The target is the (+)RNA virus helicase C-terminal domain of Cucumber mosaic virus replication protein 1a.

Target sequence: DTTFRSPQDVVPLVRLMATKALPKGTHSKYTKWVSQSKVKRSVTSRAIASVTLVDLDSSRFYITMTQADKASLISRAKEMNLPKTFWNERIKTVHESQGISEDHVTLVRLKSTKCDLFKQFSYCLVALTRHKVTFRYEYCGVLNGDLIAECVARA

Starting binder sequence: SKGEDEANVAIMIAYIPNGSGKNIKEALKELIKSKKLSKRAKKILRKVLKEGPKNTLEAIDKLIEKFKKQ

Predicted complex (target, then binder):
Amino acid sequence: DTTFRSPQDVVPLVRLMATKALPKGTHSKYTKWVSQSKVKRSVTSRAIASVTLVDLDSSRFYITMTQADKASLISRAKEMNLPKTFWNERIKTVHESQGISEDHVTLVRLKSTKCDLFKQFSYCLVALTRHKVTFRYEYCGVLNGDLIAECVARA
Amino acid sequence: SKGEDEANVAIMIAYIPNGSGKNIKEALKELIKSKKLSKRAKKILRKVLKEGPKNTLEAIDKLIEKFKKQ
Repeated sequence: DTTFRSPQDVVPLVRLMATKALPKGTHSKYTKWVSQSKVKRSVTSRAIASVTLVDLDSSRFYITMTQADKASLISRAKEMNLPKTFWNERIKTVHESQGISEDHVTLVRLKSTKCDLFKQFSYCLVALTRHKVTFRYEYCGVLNGDLIAECVARA
Repeated sequence: SKGEDEANVAIMIAYIPNGSGKNIKEALKELIKSKKLSKRAKKILRKVLKEGPKNTLEAIDKLIEKFKKQ
């Protein structure tokens, strides 16, 4: 058995990501992946035209794959006159979020950059396992080689 | 199967507290003691530990590399 602490809908997403990213990783239909969480639906996504449309909310923790996207989001928080404690504590890269657990997490992708982190199972898995209640993926532009987007669209 | 073992171990690594800190080695040692892991998964995790990953992301990447070679 595989036991998840993440909400129930994360289970099929991780399974699909593993199937796509790990060539010999097709799991048997008889293998149980079990969530310990009672939260059934947690993951949503939406396209946004620009960083000005990111829903910045004091109850949420924000993650980005790159430092460049992090800096852009912090700049936006400053434009909204949000306090320094908010962006110092609530806006992190996925790398910086390792080991963090929060109720409400938003992944923000502002540019399709040179980095292949959205193709890497490790980064996508860490990003999808930070939340306990809700996960929102807010993205700009054309998604290119994005394992999370591919899996969320099929869920 | 192979992918199942990788995913299971990767999930456990993703939940390690302070996974970007200097304690990743000790956290991996504790994970190896887990009753939830198969002998095969523990053997591969010991190989990952030997390579000295610096954080959970690096540990997951090395884990995947080891499973691909099996």

All structures and effects of sequence changes are inferred from computer predictions, not measured.

## Variant 1

Are the binder substitutions p.Glu6Arg, p.Ala14Val and p.Asn55His predicted to hold the target more firmly than the reference (the best design so far, initially the starting binder)?

Result: No, far less firmly, so the reference stays. No reliable pose emerges. In the reference, Ala14 on helix 1 rests against target Leu125 and loop residue Asn55 hydrogen-bonds to target His95. Bulkier replacements may fit poorly.

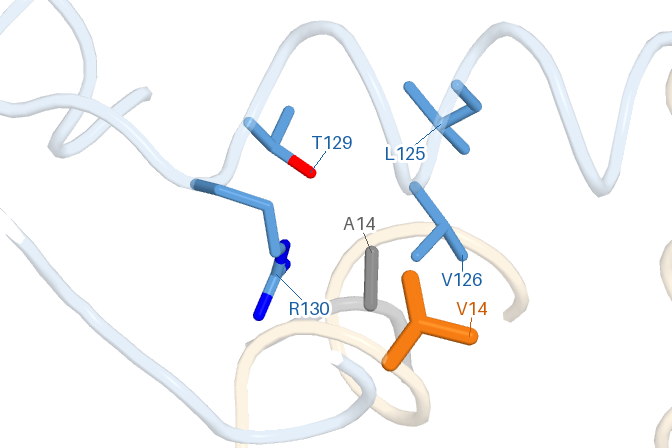
p.Ala14Val overlaid on the reference pose near target Leu125 and Arg130, with the old side chain gray, the new orange and target residues blue. These views use one predicted model apiece and draw its polar contacts as dashes; a bond that most other predictions lack is treated as absent in the text.

## Variant 2

Does the variant with p.Lys2His, p.Ile16Thr and p.Asp61Tyr bind more tightly in the model?

Result: No; predicted binding is weaker. Positions 2 and 16 at most graze the target. On helix 4, Tyr61 loses aspartate's hydrogen bond to target Ser122, a plausible cost.

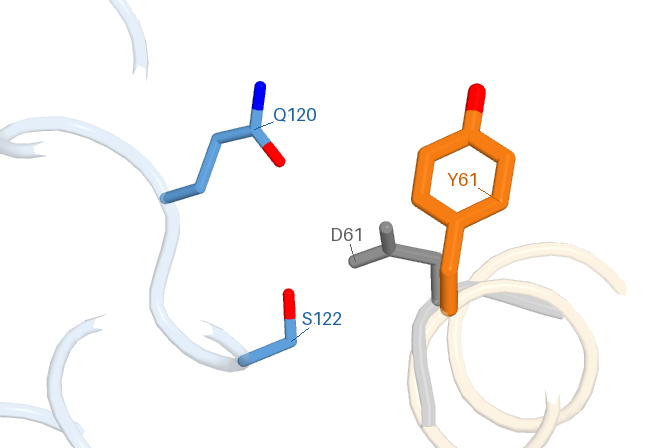
p.Asp61Tyr beside target Gln120 and Ser122.

## Variant 3

True or false: p.Ala10Met with p.Asn55Tyr strengthens predicted binding.

Result: False; it gets weaker. Met10 on helix 1 reaches target Leu22 and Phe121, but Tyr55 gives up the hydrogen bond to target His95. The binder shifts, and its Ile11 leaves target Phe4.

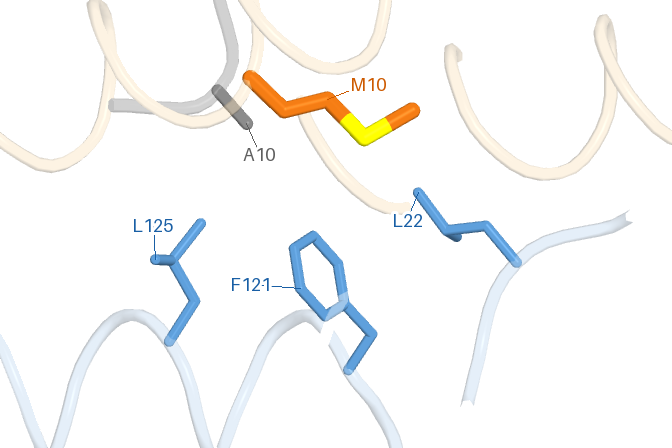
p.Ala10Met with target Leu22, Phe121 and Leu125.

## Variant 4

Is it correct that p.Glu4Lys, p.Ile60Glu and p.Asp61Gln together outperform the reference in predicted binding?

Result: Incorrect; they underperform badly, leaving no dependable pose. Ile60 and Asp61 on helix 4 both meet target Ser122 in the reference. Burying glutamate's charge there may be costly, though no substitution is isolated.

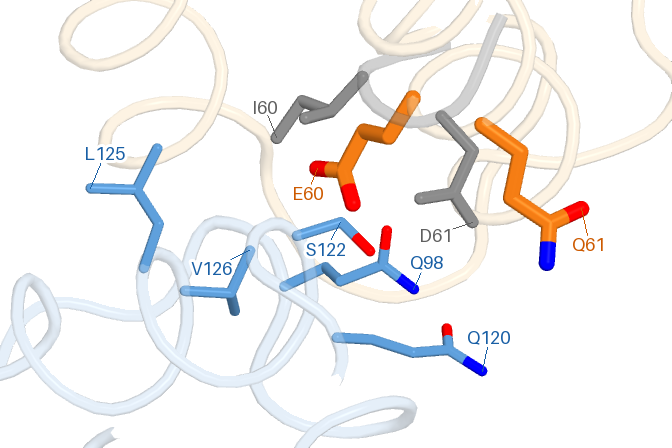
p.Ile60Glu and p.Asp61Gln overlaid on the reference pose near target Ser122 and Leu125.

## Variant 5

Do p.Glu4Asn, p.Gly19Gln and p.Ile60Thr leave the target more firmly bound in the model?

Result: No, about as firmly, so the reference stays. Position 4 remains marginal, loop residue Gln19 finds target Phe4, and small, uncharged Thr60 touches target Phe121 and Ser122. The shifted pose loses some helix 1 contacts and gains others.

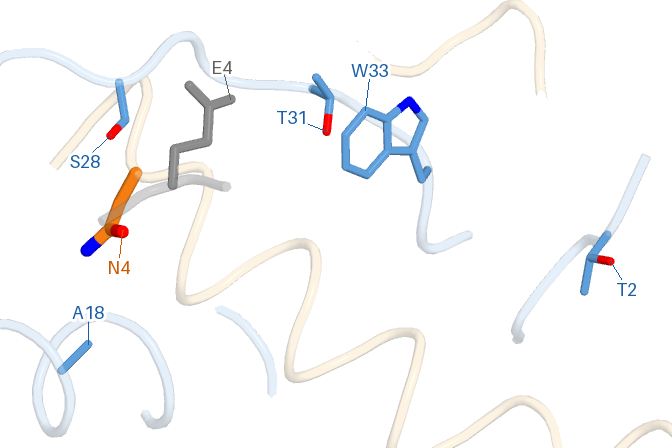
p.Glu4Asn near target Ser28, Thr31 and Trp33.

## Variant 6

Is tighter binding predicted with p.Glu4Asn, p.Ala7Thr and p.Ala14Val?

Result: No; it is much weaker, with no trustworthy pose. Asn4 was tolerated in variant 5, which points toward the helix 1 alanines. Branched side chains may crowd target Trp33 at position 7 or Leu125 at position 14.

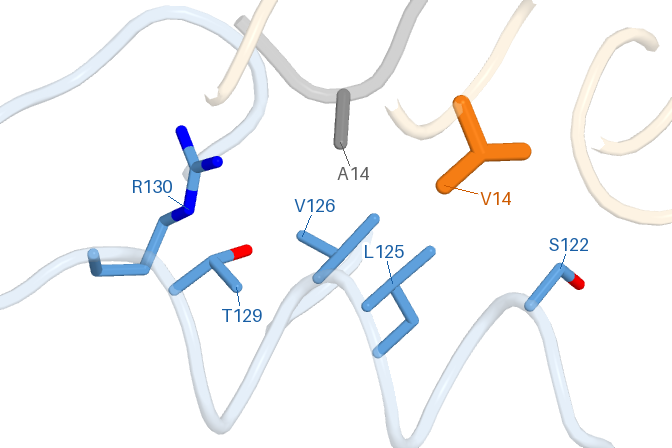
p.Ala14Val among target Leu125, Val126, Thr129 and Arg130.

## Variant 7

True or false: p.Asn55Glu, p.Leu57Gln and p.Lys68Arg improve modelled binding.

Result: False; it falls sharply, and the pose is uncertain. Leu57 on helix 4 normally nestles among target His95, Gln98, Ser122, Tyr123 and Val126. Polar glutamine probably suits this enclosed site poorly, although the other substitutions may contribute.

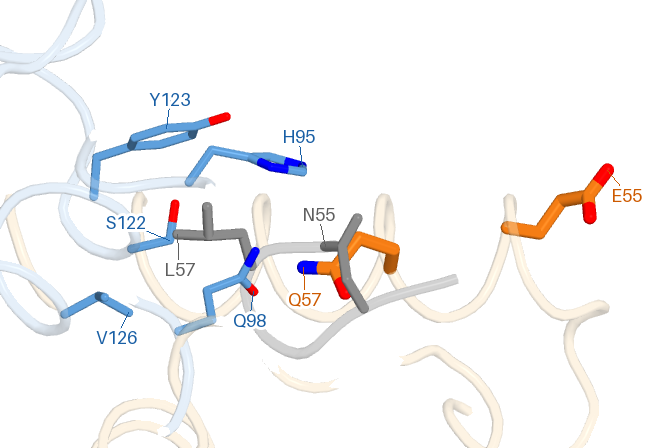
p.Leu57Gln and p.Asn55Glu overlaid on the reference pose near target His95, Gln98 and Tyr123.

## Variant 8

Would p.Pro17His with p.Ile64Val be expected to outperform the reference?

Result: No; predicted performance is on par, and neither is kept. Loop residue His17 gains contact with target Gln98, while the shorter Val64 on helix 4 keeps target Leu22 but loses Phe121. Gains and losses may cancel as the pose moves.

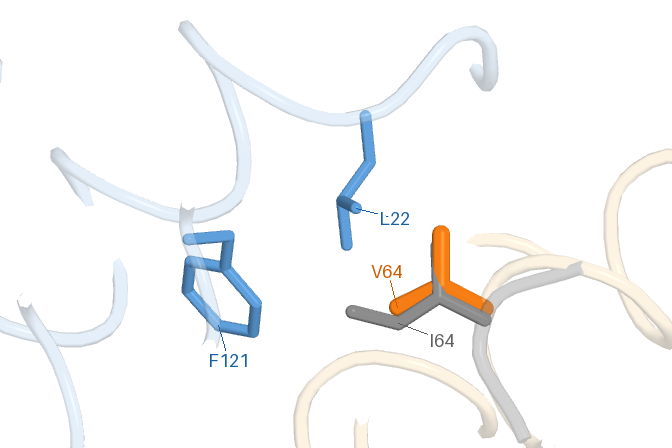
p.Ile64Val beside target Leu22 and Phe121.

## Variant 9

Do p.Gly3Asp and p.Leu57Asp give a firmer predicted hold?

Result: No, a far looser one, without a credible pose. Gly3 on helix 1 had no stable contact, so suspicion falls on burying a charge where leucine met target Tyr123 and Val126.

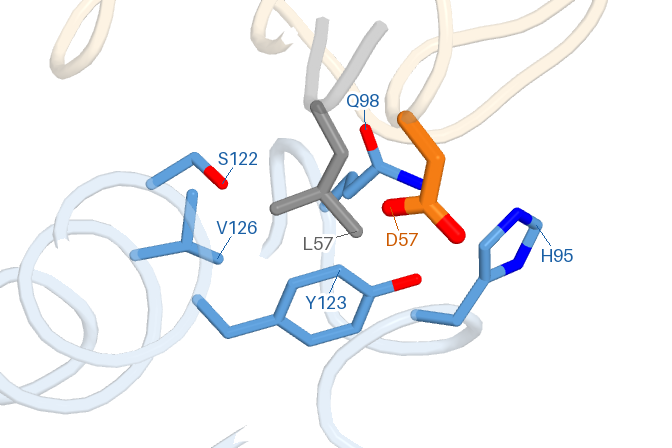
p.Leu57Asp overlaid on the reference pose among target His95, Tyr123 and Val126.

## Variant 10

Does the variant with p.Ala7Met, p.Ile11Arg and p.Ser20Arg bind more tightly in the model?

Result: No; predicted binding is far weaker, with no settled pose. Ile11 on helix 1 sat among target Phe4, Val14, Trp33 and Leu125, a hydrophobic patch likely to disfavor arginine. Met7 might also crowd that tryptophan.

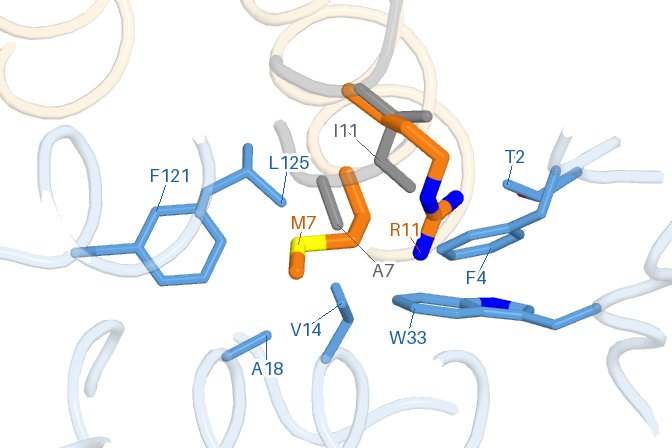
p.Ile11Arg and p.Ala7Met overlaid on the reference pose near target Phe4, Val14 and Trp33.

## Variant 11

True or false: p.Ala10Ile, p.Ile11Leu and p.Tyr15Phe strengthen computed binding.

Result: False; it weakens. Along helix 1, Ile10 gains target Leu22 and Phe121, but Leu11 lacks isoleucine's contacts with target Phe4 and Leu125. Phe15 loses tyrosine's hydrogen bonds to target Arg5 and Ser6. The pose also moves, obscuring the cause.

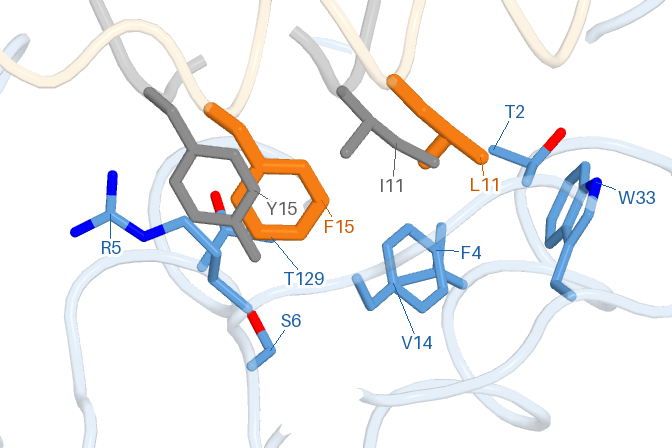
p.Tyr15Phe and p.Ile11Leu with target Phe4, Arg5, Ser6 and Trp33.

## Variant 12

Is it correct that p.Met12Gln with p.Tyr15Ile beats the reference in predicted binding?

Result: Incorrect; they are about level, and the reference stays. Ile15 loses tyrosine's hydrogen bonds, while Gln12, also on helix 1, adds one to the backbone of target Thr3. Either this compensates or the tyrosine's bonds matter little.

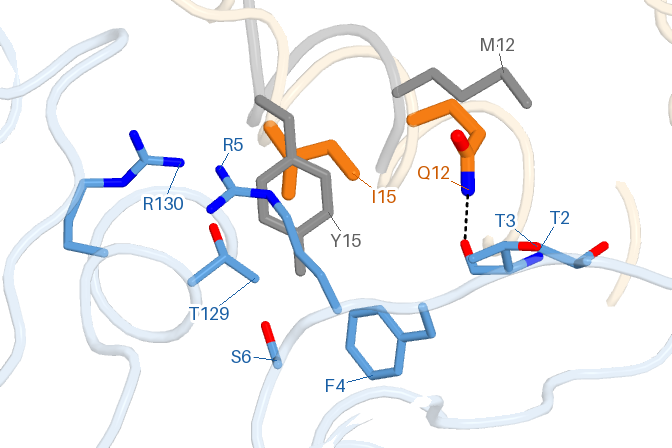
p.Tyr15Ile and p.Met12Gln near target Thr3, Arg5 and Ser6.

## Variant 13

Is the target predicted to be held more firmly with p.Glu6Lys, p.Ile11Val and p.Leu57Thr?

Result: No, less firmly. Lys6 reaches target Thr26, but Val11 loses target Val14 and Leu125. Thr57 loses target His95 despite a new hydrogen bond to Gln98. Smaller side chains may underfill both sites.

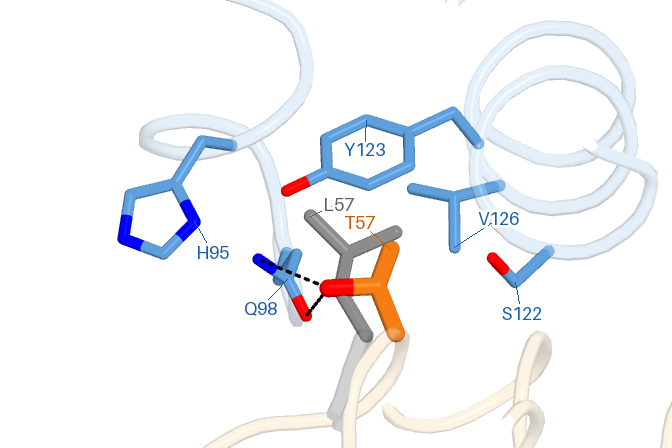
p.Leu57Thr among target His95, Gln98, Tyr123 and Val126.

## Variant 14

Do p.Asn23Thr and p.Ile64Leu tighten modelled binding?

Result: Yes, predicted binding is tighter, and this becomes the reference. Loop position 23 stays off the interface, and Leu64 keeps target Phe121 but loses Leu22, so local contacts do not explain the gain. A shift in pose may: binder Asp5 forms a salt bridge with target Lys29, and binder Met12 meets target Phe4.

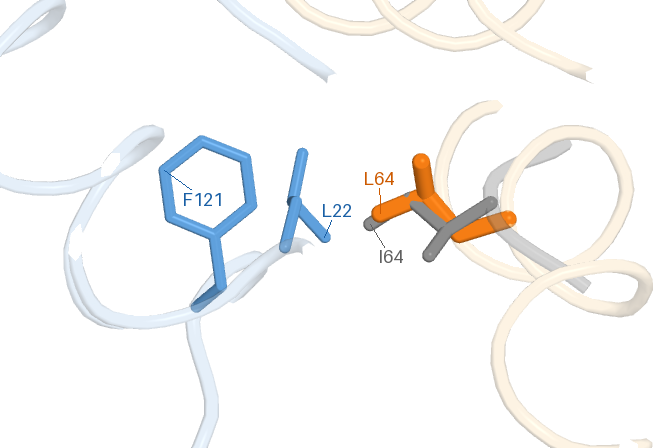
p.Ile64Leu beside target Leu22 and Phe121.

## Variant 15

True or false: p.Met12Leu, p.Pro17Tyr and p.Ser34Lys strengthen predicted binding.

Result: False; it drops steeply. Leu12 loses methionine's contacts with target Phe4, Tyr30, Trp33 and Val34, perhaps because a branched chain adapts less readily. In the loops, Tyr17 leaves target Thr3 and Phe4, and Lys34 leaves target Trp33.

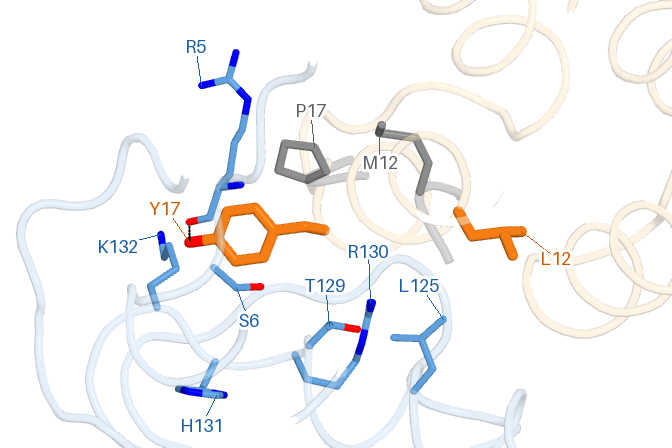
p.Pro17Tyr and p.Met12Leu with target Arg5, Ser6 and Arg130.

## Variant 16

Does the model rank p.Asn8Tyr, p.Met12Val and p.Lys36Pro above the reference?

Result: No; it predicts far poorer binding. Tyr8 on helix 1 gains target Thr2 and Trp33, but Val12 loses methionine's hydrophobic contacts and loop residue Pro36 leaves that tryptophan. The salt bridge to target Lys29 also disappears.

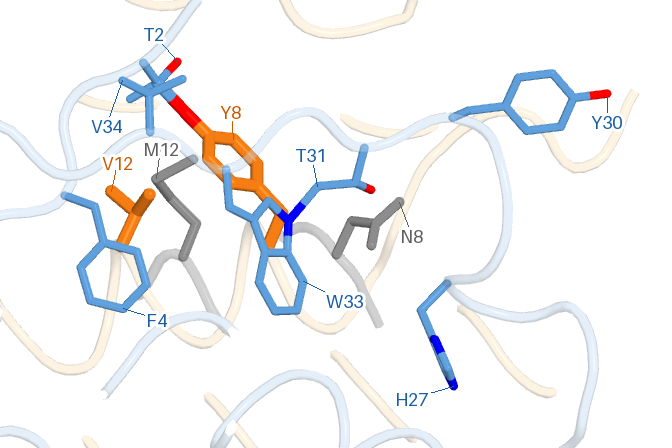
p.Asn8Tyr and p.Met12Val near target Phe4, Tyr30 and Trp33.

## Variant 17

Do p.Asn8Tyr, p.Tyr15Trp and p.Ile60Met give a firmer computed grip?

Result: No, a much weaker one. Tyr8 meets target Tyr30, Trp15 loses target Val11 and Val34, and Met60 still touches target Ser122. Added bulk may displace helix 1, since binder Asp5 loses its salt bridge and Met12 loses aromatic partners.

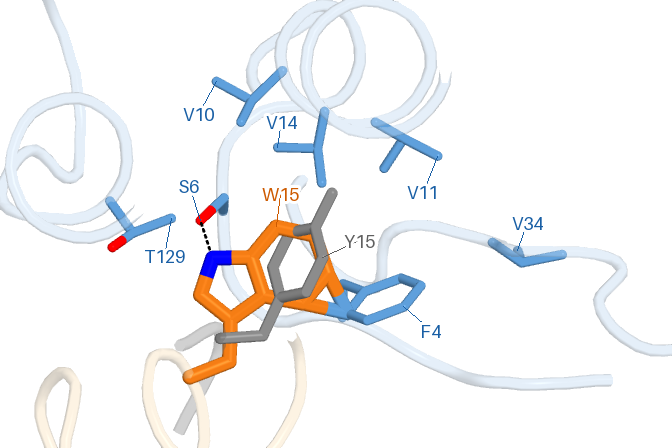
p.Tyr15Trp among target Phe4, Ser6, Val14 and Thr129.

## Variant 18

Is the variant with p.Gly3Ala, p.Asn8Asp and p.Ile11Leu predicted to bind more tightly?

Result: Yes, and it becomes the reference. As the pose shifts, Ala3 gains target Trp33, and the previously marginal position 8 forms a salt bridge with target Arg15. Position 11 trades target Phe121 for Phe4, Val11, Val14, Trp33 and Leu125. Leu11 also appeared in the weaker variant 11, so its value may depend on context.

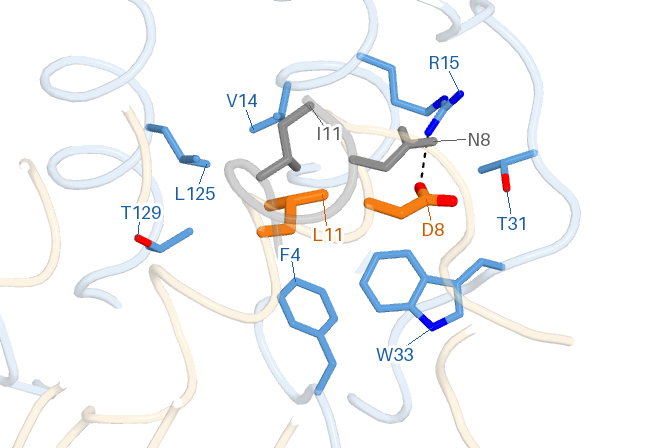
p.Ile11Leu and p.Asn8Asp with target Phe4, Val14, Arg15 and Trp33.

## Variant 19

True or false: p.Glu4Asp, p.Glu6Leu and p.Gln70Asn strengthen predicted binding.

Result: True; it improves, and all are kept. The pose shifts again. Position 4, previously disengaged, forms a salt bridge with target Arg15 and hydrogen bonds along the target's Ser28 to Thr31 loop. Position 6 swaps hydrogen bonds to target Thr26 and His27 for nonpolar contact with Ala18, Leu22 and Phe121. Both changes plausibly help, while terminal Asn70 makes no lasting contact.

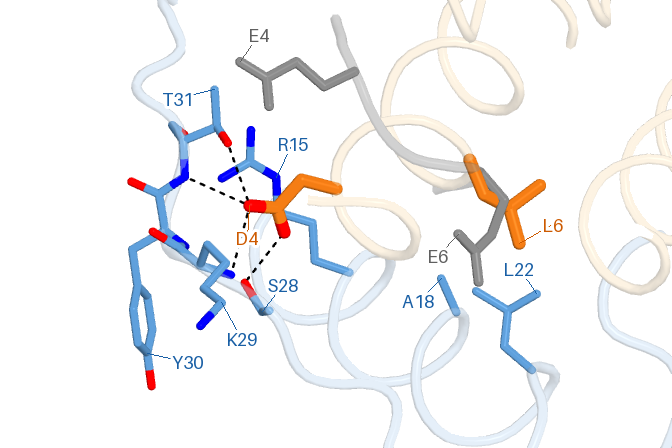
p.Glu4Asp and p.Glu6Leu near target Arg15, Leu22 and Thr31, with the old binder overlaid on the new pose.

## What the predictions favor

The best design combines the substitutions of variants 14, 18 and 19. It is predicted to bind far better than the starting binder, with a confidently modelled interface.

Final binder sequence: SKADDLADVALMIAYIPNGSGKTIKEALKELIKSKKLSKRAKKILRKVLKEGPKNTLEAIDKLLEKFKKN

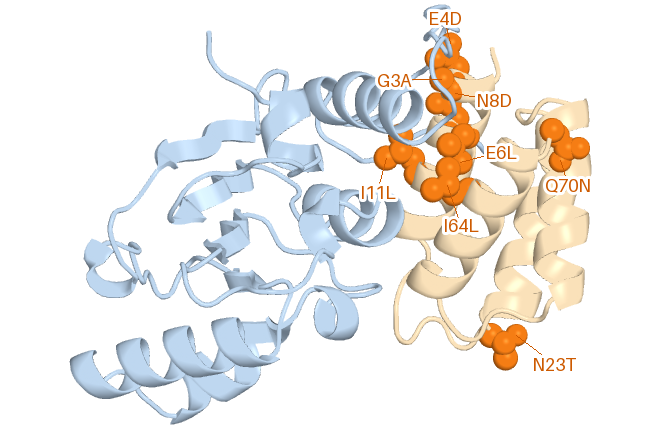
The final complex, with the target pale blue, the binder pale orange and side chains that differ from the start as orange spheres.

On binder helix 1, the predictions favor aspartates at positions 4 and 8, facing target Arg15. Leucine at 6 covers target Ala18, Leu22 and Phe121, and leucine at 11 covers target Phe4, Val11, Val14 and Leu125. Positions 7, 10 and 14 appear best left small.

On helix 4, they favor Leu57 against target His95, Tyr123 and Val126, an uncharged residue at 60, Asp61 bonding to target Ser122, and leucine at 64. Just before that helix, Asn55 and Thr56 engage target Gln98.

The models disfavor charge at binder positions 11, 57 and 60, polar replacements for Leu57, valine at 14 and tyrosine at 8. Because substitutions always came in groups and the pose often moved, each preference remains an inference.